# Nanobody substitutions against a DUF4242 domain-containing protein

The target, a bacterial DUF4242 domain-containing protein: MKKHFICTHTYMSDEIKDKFFEDTKNLTDKELFDGMKTEKAELLQHWMGTEDFFYCHWYAEDEDAIFSALEQMGMNDVMVTLPTETQRYVSYDTLTGQPMVNPADLTK

The starting nanobody, numbered sequentially along its chain: EVQLVESGGGLVQAGGSLRLFCAASGFIFSNAVMSWLRQAPGKRREWVALIYRRGRTNYADSVKDRFTISRDNAKNTVSLQMNSLKPEDTAIYFCARIEPGPAGGFGPPTIYWGQGTQVTVSS

Folding the sequences together gives this model.
């Protein structure tokens, strides 16, 4: 069963970051997202600012599935990945009009 | 408070081996991503090895197949076995804990460092 993760990524070094950007300057967003997809993990969203870290939203069975997907594109040699599993996912295009449940209150 | 104390450094001849240790306290060690970094004289700190909470490891190309990072969750320690040492491995080695940002993974990652241990490899 897949879960939602926020993954924080930071580069292994400035030199590795610069080489990665040069090597991928012609890689399209579709190629990147499709290249990261497996039966157990898929990349849903990517957010990058101007600092030396960025975020990805993953939908995956577990963090091992995320690392396996990243390995397909050689990303584990470029960046450190810090997965944070989440239990409540809400998107503007999936609103229900219902009150949201605090995940911490799901213990009986 | 987070504390990381490195030990095991010293002087060794090229081709030799050393094992570094890091004693950790002040956090839930089994959930932590731990790493070793090094800084040679006149150079920037460079990443050496990393071990994730479930045991996945990654290494800088320059040390791959010579160094092995491991963790002992019962003793709250991280170690770095360094084999086939070369003079260019001479550096201060730092144990580090890396965690996601404080806002549920958002924000800059936080890195906590030890004070470091010196490794000197003579030819």
């Amino acid at each position: 069963m897949k879960k939602h993760f926020i993954c924080t990524h930071t580069y292994m070094s400035d030199e590795i970051k610069d080489k990665f950007f040069e090597d991928t300057k012609n890689l399209t967003d579709k190629e990147l997202f499709d290249g990261m997809k497996t039966e157990k993990a898929e990349l849903l969203q990517h957010w990058m600012g101007t600092e030396d870290f960025f975020y990805c939203h993953w939908y995956a069975e577990d963090e091992d599935a995320i690392f396996s997907a990243l390995e397909q594109m050689g990303m584990n040699d470029v960046m450190v990945t810090l997965p944070t599993e989440t239990q409540r996912y809400v998107s503007y295009d999936t609103l229900t009009g219902q009150p949201m449940v605090n995940p911490a209150d799901l213990t009986k | 408070e987070v504390q990381l104390v490195e030990s095991g450094g010293g002087l060794v001849q090229a081709g030799g081996s050393l094992r570094l240790f890091c004693a950790a306290s002040g956090f839930i060690f089994s959930n932590a991503v731990m790493s070793w970094l090094r800084q040679a004289p006149g150079k920037r700190r460079e990443w050496v090895a990393l071990i994730y909470r479930r045991g996945r490891t990654n290494y800088a190309d320059s040390v791959k197949d010579r160094f092995t990072i491991s963790r002992d969750n019962a003793k709250n320690t991280v170690s770095l076995q360094m084999n086939s040492l070369k003079p260019e491995d001479t550096a201060i080695y730092f144990c580090a804990r890396i965690e996601p940002g404080p806002a549920g993974g958002f924000g800059p990652p936080t890195i906590y460092w030890g004070q470091g241990t010196q490794v000197t490899v003579s030819s």

Every structure and binding outcome here comes from prediction rather than measurement.

1. Is the predicted effect of Y52F/F106Y/G107S on affinity enhancing, neutral or detrimental? Detrimental, so the starting design remains the incumbent, the best so far. Its Y52, in CDR2, rests against target F67 and hydrogen-bonds to the target's T81 backbone. In CDR3, F106 meets target I6 and Y55, and the G107 backbone bonds to that same Y55. The variant cannot be placed reliably on the target; losing the Y52 hydroxyl is one possible cause.

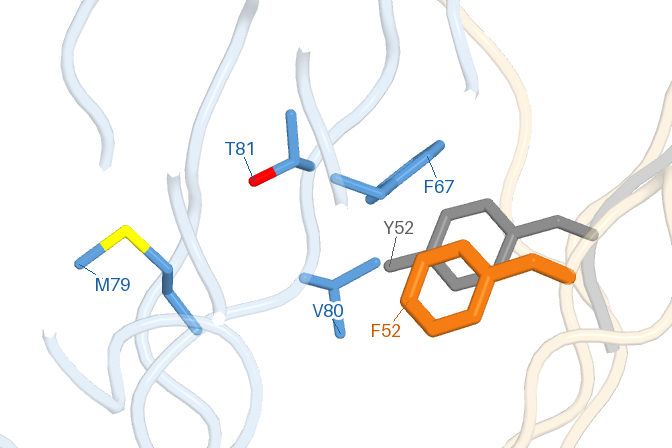
Y52F beside target F67 and T81, with the old side chain gray, the new one orange and target residues blue. The close-ups each come from a single predicted structure, whose polar contacts are dashed; the description keeps to bonds found in a majority of the models.

2. Is predicted binding impaired by R54G/R56Y/N58A/P109I? Not at all; it is greatly enhanced, and this variant becomes the incumbent. CDR2 gives up salt bridges to target D64 and E71 and a hydrogen bond to the target's N76 backbone. In exchange, Y56 lies across helical target residues D64, F67, S68 and E71, a surface that may suit a broad ring. Binder Y59 gains a backbone hydrogen bond, and K64 a salt bridge, to target D77, while binder W47 reaches target V80. In CDR3, I109 keeps proline's contacts with target T8 and L82 but drops T10 and F53. No single substitution can take the credit.

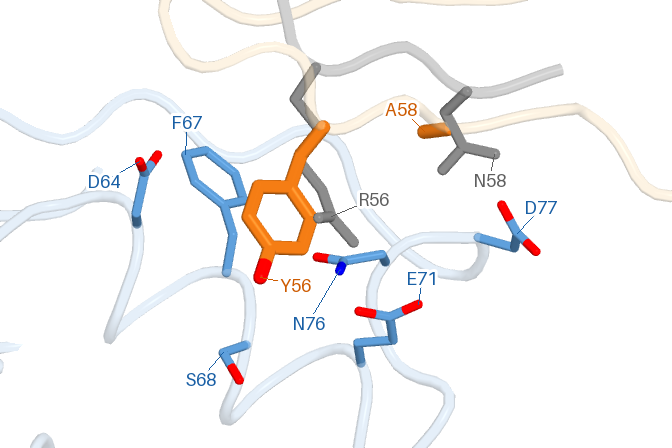
R56Y/N58A with target D64, F67, S68, E71, N76 and D77.

3. Is R53P/Y59W/G105D/P108D a gain, a loss or neutral for modelled binding? A large loss. In the incumbent, R53 pairs with target E63, P108 touches target F53, and the Y59 and G105 backbones bond to target D77 and T8, respectively. No dependable complex emerges, but proline cannot keep the salt bridge, and aspartate probably sits poorly against an aromatic ring.

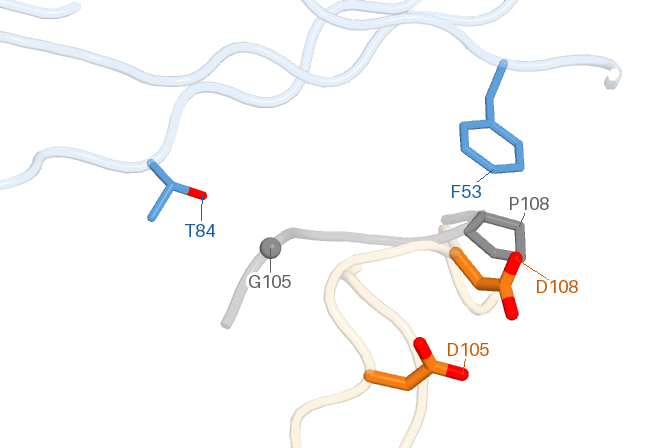
G105D/P108D laid onto the incumbent's pose, near target F53 and T84.

4. What is the expected binding outcome of A58V/G105V/P108T? Probably much diminished binding. Binder A58 only grazes target N76 and D77, while G105 and P108 hold CDR3 against target T8 and F53. Branched side chains might crowd these sites or reshape the loop, though the variant's position is too uncertain to tell.

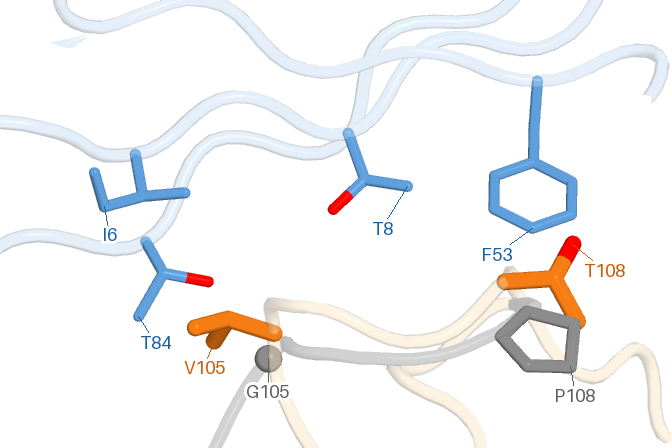
G105V/P108T with target I6, T8, F53 and T84.

5. Is Y52R/G54Q/Y59F/I109L predicted to be affinity-enhancing, affinity-reducing or neutral? Strongly affinity-reducing. Arginine replaces the ring lying against target F67, and leucine changes the shape facing target T8 and L82. Y52R looks the harshest chemically, but without a trustworthy structure the cause stays open.

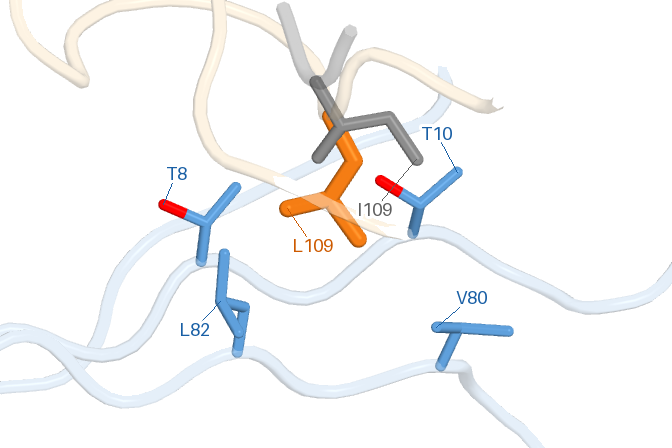
I109L with target T8, T10, V80 and L82.

6. How would you classify the computed effect of N31E/Y56R/I98V/I109P on affinity? Detrimental. R56 retains only target F67 from the tyrosine's broad footprint, and binder Y59 loses its bond to target D77. P109 regains target F53, V98 still meets target L82, and binder position 31 has no lasting contact either way. The thinner CDR2 contact is a plausible cause.

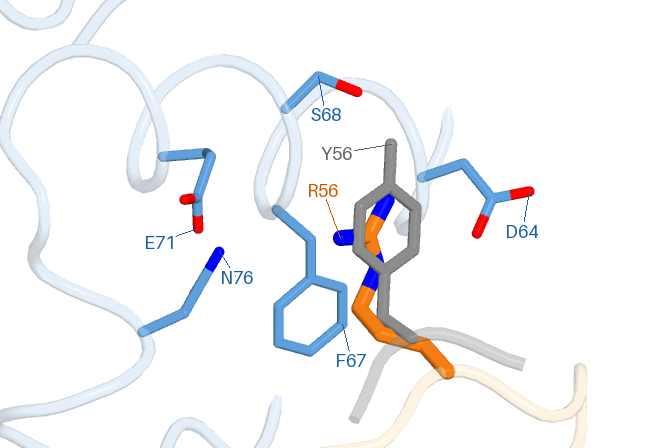
Y56R with target D64, F67, S68 and E71.

7. Does N31E/V33T/I98V impair predicted binding? No, it enhances it, and these substitutions join the incumbent. T33 in CDR1 and V98 in CDR3 touch target L82, as their predecessors do, while E31 makes no stable contact. Binder A58 now reaches target M12, but the contacts hardly explain the gain. Since N31E/I98V also appears in step 6, that loss more likely reflects Y56R/I109P.

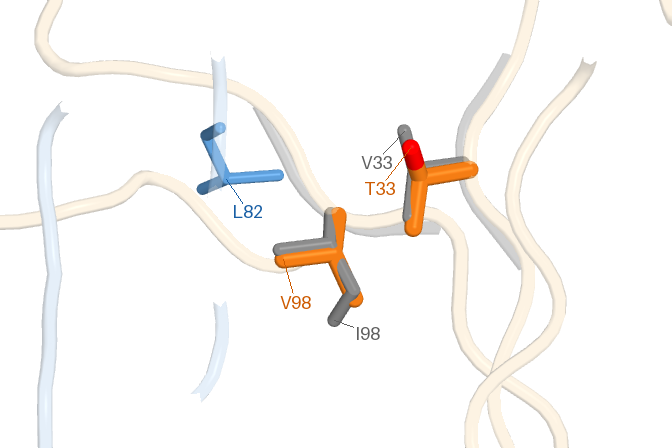
V33T/I98V around target L82.

8. For predicted binding, is Y52F/R53Y/G104L/I109M a gain, a loss or neutral? A large loss. F52 keeps target F67 but lacks the hydrogen bond to T81, and Y53 turns the salt bridge with target E63 into a hydrogen bond. CDR3 touches more, with L104 on target T84 and T86 and M109 adding target H9, T10 and V80. However, binder L50 and A58 leave target M12, and binder E46 nears the like-charged target E15. The extra packing apparently cannot offset these costs.

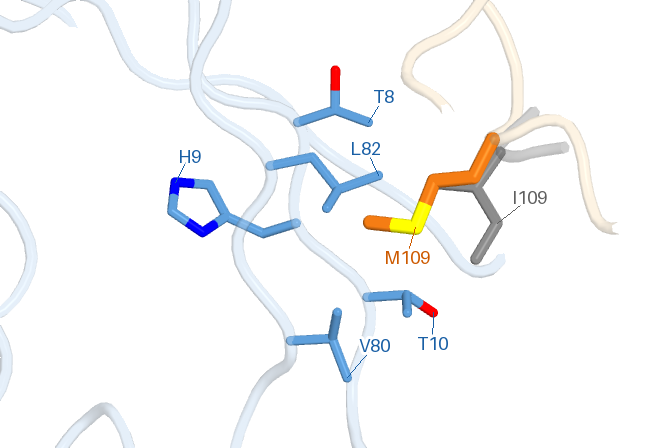
I109M with target T8, H9, T10, V80 and L82.

9. What binding outcome should we expect from Y56R/I109P/T110I? Probably far weaker binding. R56 forms a salt bridge with target D64 and a hydrogen bond with S68, P109 adds target F53, and binder position 110 remains without a steady partner. Yet binder Y59 and K64 lose contacts with target D77, and A58 leaves target M12. These neighbouring losses may outweigh the new polar bonds.

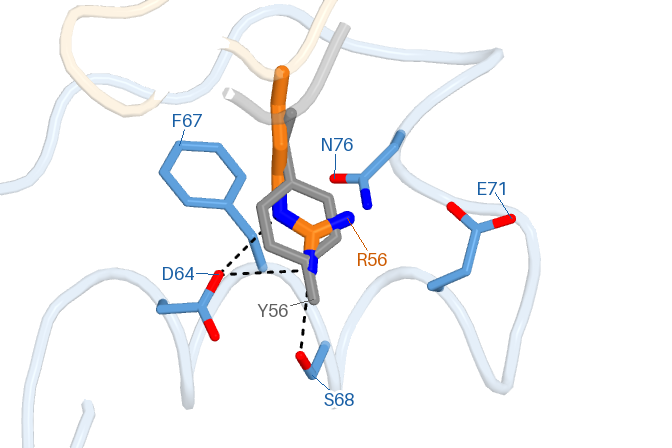
Y56R with target D64, F67 and S68.

10. Does R53K/Y56R/I109M enhance, reduce or preserve modelled affinity? It reduces it. Lysine keeps the positive charge at binder position 53 but here loses target E63, perhaps through its shorter reach. Although R56 pairs with target D64 and M109 spreads over the target's strands, CDR2 loses packing on target M12 and its backbone bond to D77.

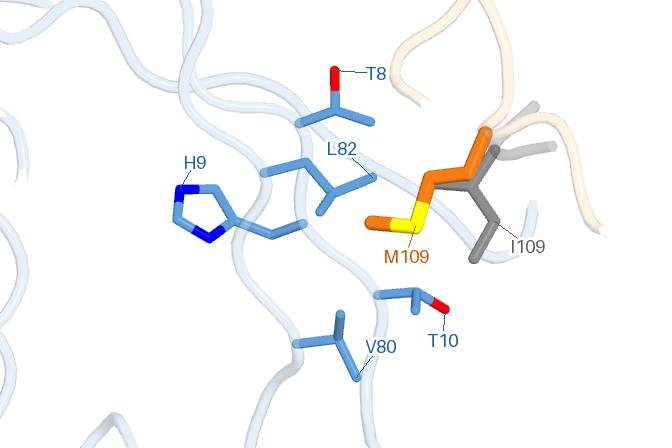
I109M among target T8, H9, T10, V80 and L82.

11. Is Y56R/G104N/I109M enhancing, neutral or detrimental for predicted affinity? Highly detrimental. N104, like the glycine before it, only brushes the target around T84. R56 again pairs with target D64 and M109 broadens its contacts, while binder A58 and Y59 lose their holds on target M12 and D77. That recurring pattern casts suspicion on Y56R without isolating it.

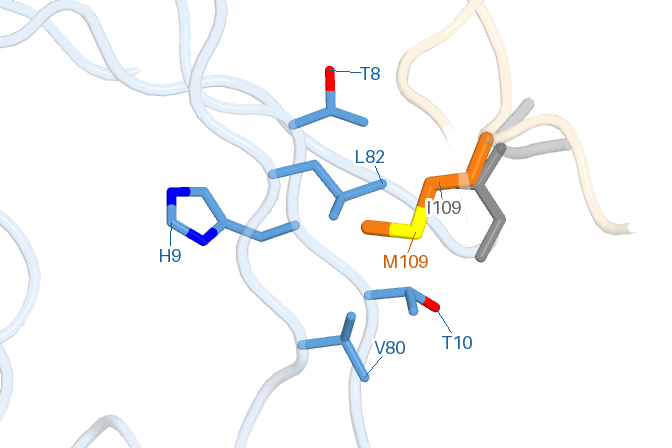
I109M beside target T8, T10, V80 and L82.

12. Is computed binding impaired by L50Y/R53Q/G105P/F106T? Yes, severely, and no reliable arrangement is found. Tyrosine may be too bulky where binder L50 fits against target M12 and V80, and glutamine removes the charge facing target E63. Proline restricts the backbone that bonds to target T8, while threonine removes the ring against target I6 and Y55. Any of these could matter.

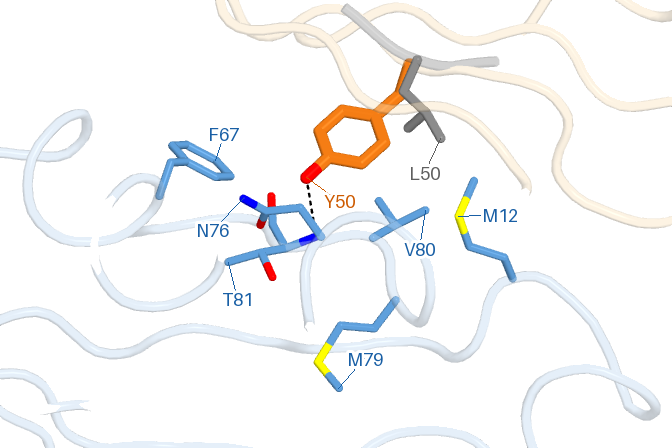
L50Y with target M12, F67, M79 and V80.

13. Would you call Y52P/R53Y/Y59R a predicted gain, a loss or neutral? A large loss. These CDR2 substitutions replace residues that engage target F67, T81, E63 and D77. Proline removes the ring and hydroxyl of binder Y52 and may distort the loop, but the new contacts cannot be modelled with confidence.

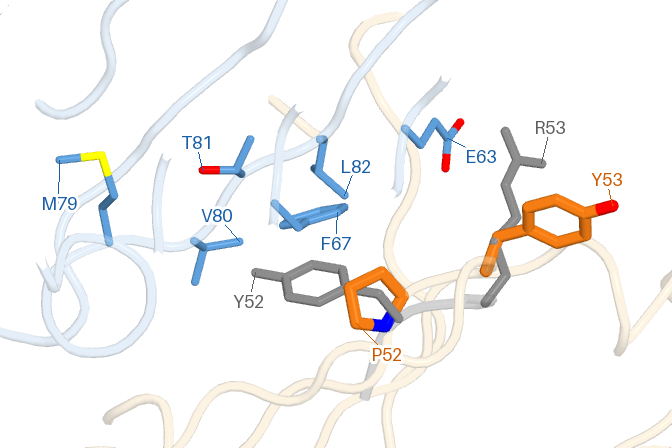
Y52P/R53Y with target E63, F67 and T81.

14. What is expected of binding with Y56T/V98T/E99D? It is probably diminished. The small T56 keeps target F67 but no longer covers D64 or S68. In CDR3, T98 still rests on target L82 and D99 still skims it. Binder A58 loses target M12, and binder E46 approaches target E15. Reduced helix coverage and charge repulsion may both contribute.

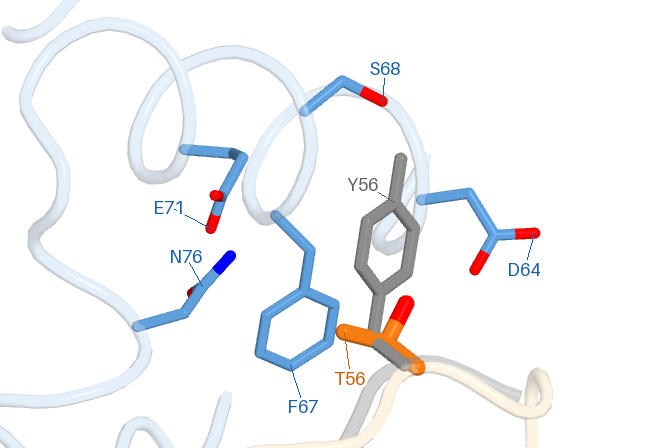
Y56T with target D64, F67 and S68.

15. Is R53K/G54R/Y56R/G104N modelled as affinity-enhancing, affinity-reducing or neutral? Strongly affinity-reducing. K53, R54 and R56 form salt bridges with target E63, D64 and E71, respectively, and N104 stays marginal. However, binder A58 loses target M12, and Y59 and K64 lose contacts with target D77. Matching the acidic helix charge for charge seems insufficient.

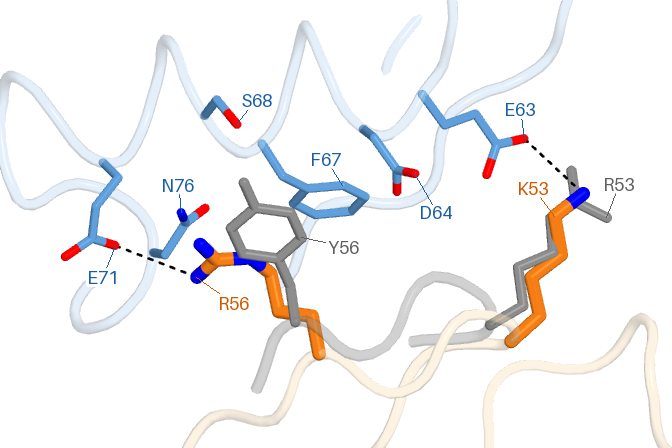
R53K/Y56R with target E63, D64, F67 and E71.

16. What is the predicted effect of Y52H/R53L/G107V/P108V on affinity? Highly detrimental. Histidine offers target F67 a smaller ring, and leucine cannot pair with target E63. The valines may bend the CDR3 stretch that meets target Y55 and F53. With no credible placement of the variant, these remain inferences.

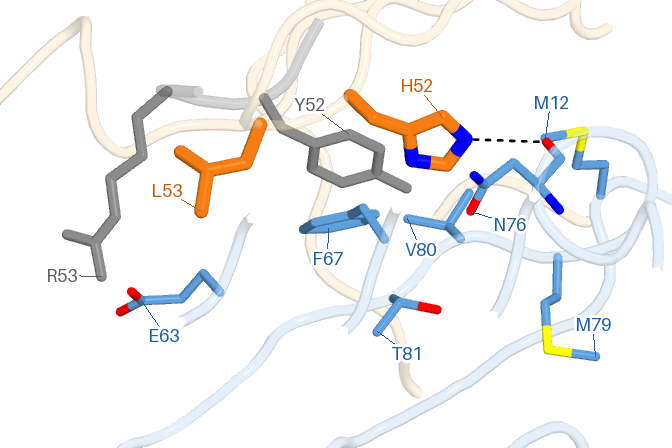
Y52H/R53L with target E63, F67 and T81.

The best design overall is the incumbent from step 7. It carries N31E/V33T/R54G/R56Y/N58A/I98V/P109I, has a confidently modelled interface, and is predicted to bind far better than the start.

Its sequence: EVQLVESGGGLVQAGGSLRLFCAASGFIFSEATMSWLRQAPGKRREWVALIYRGGYTAYADSVKDRFTISRDNAKNTVSLQMNSLKPEDTAIYFCARVEPGPAGGFGPITIYWGQGTQVTVSS

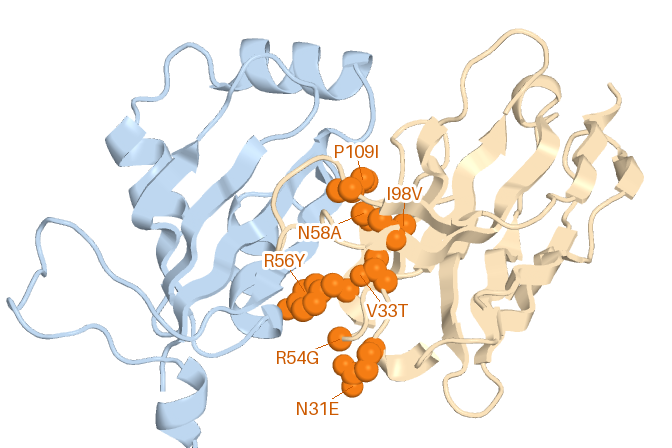
The final complex, with the target pale blue, the binder pale orange and side chains that differ from the start as orange spheres.

What does this target want from a binder? Because substitutions always come in groups, preferences at single positions are inferred. Along the target's helix, the predictions favor binder Y52 against target F67 and bonded to the nearby T81 backbone, R53 paired with target E63, and a broad aromatic Y56. Small residues at binder positions 54 and 58 accompany these, with binder Y59 and K64 holding target D77.

Across the target's strands and adjoining loops, they favor hydrophobic W47 and L50 on target M12 and V80, and compact T33, V98, P100 and I109 around target L82. CDR3 keeps G105 and G107 for backbone hydrogen bonds, with aromatic F106 and rigid P108 for packing.

The predictions disfavor variants that alter binder positions 105 to 108, replace Y52 or R53, or trade Y56 for arginine or threonine. Added salt bridges and longer side chains do not improve predicted binding in variants that give up contacts with target M12 or D77.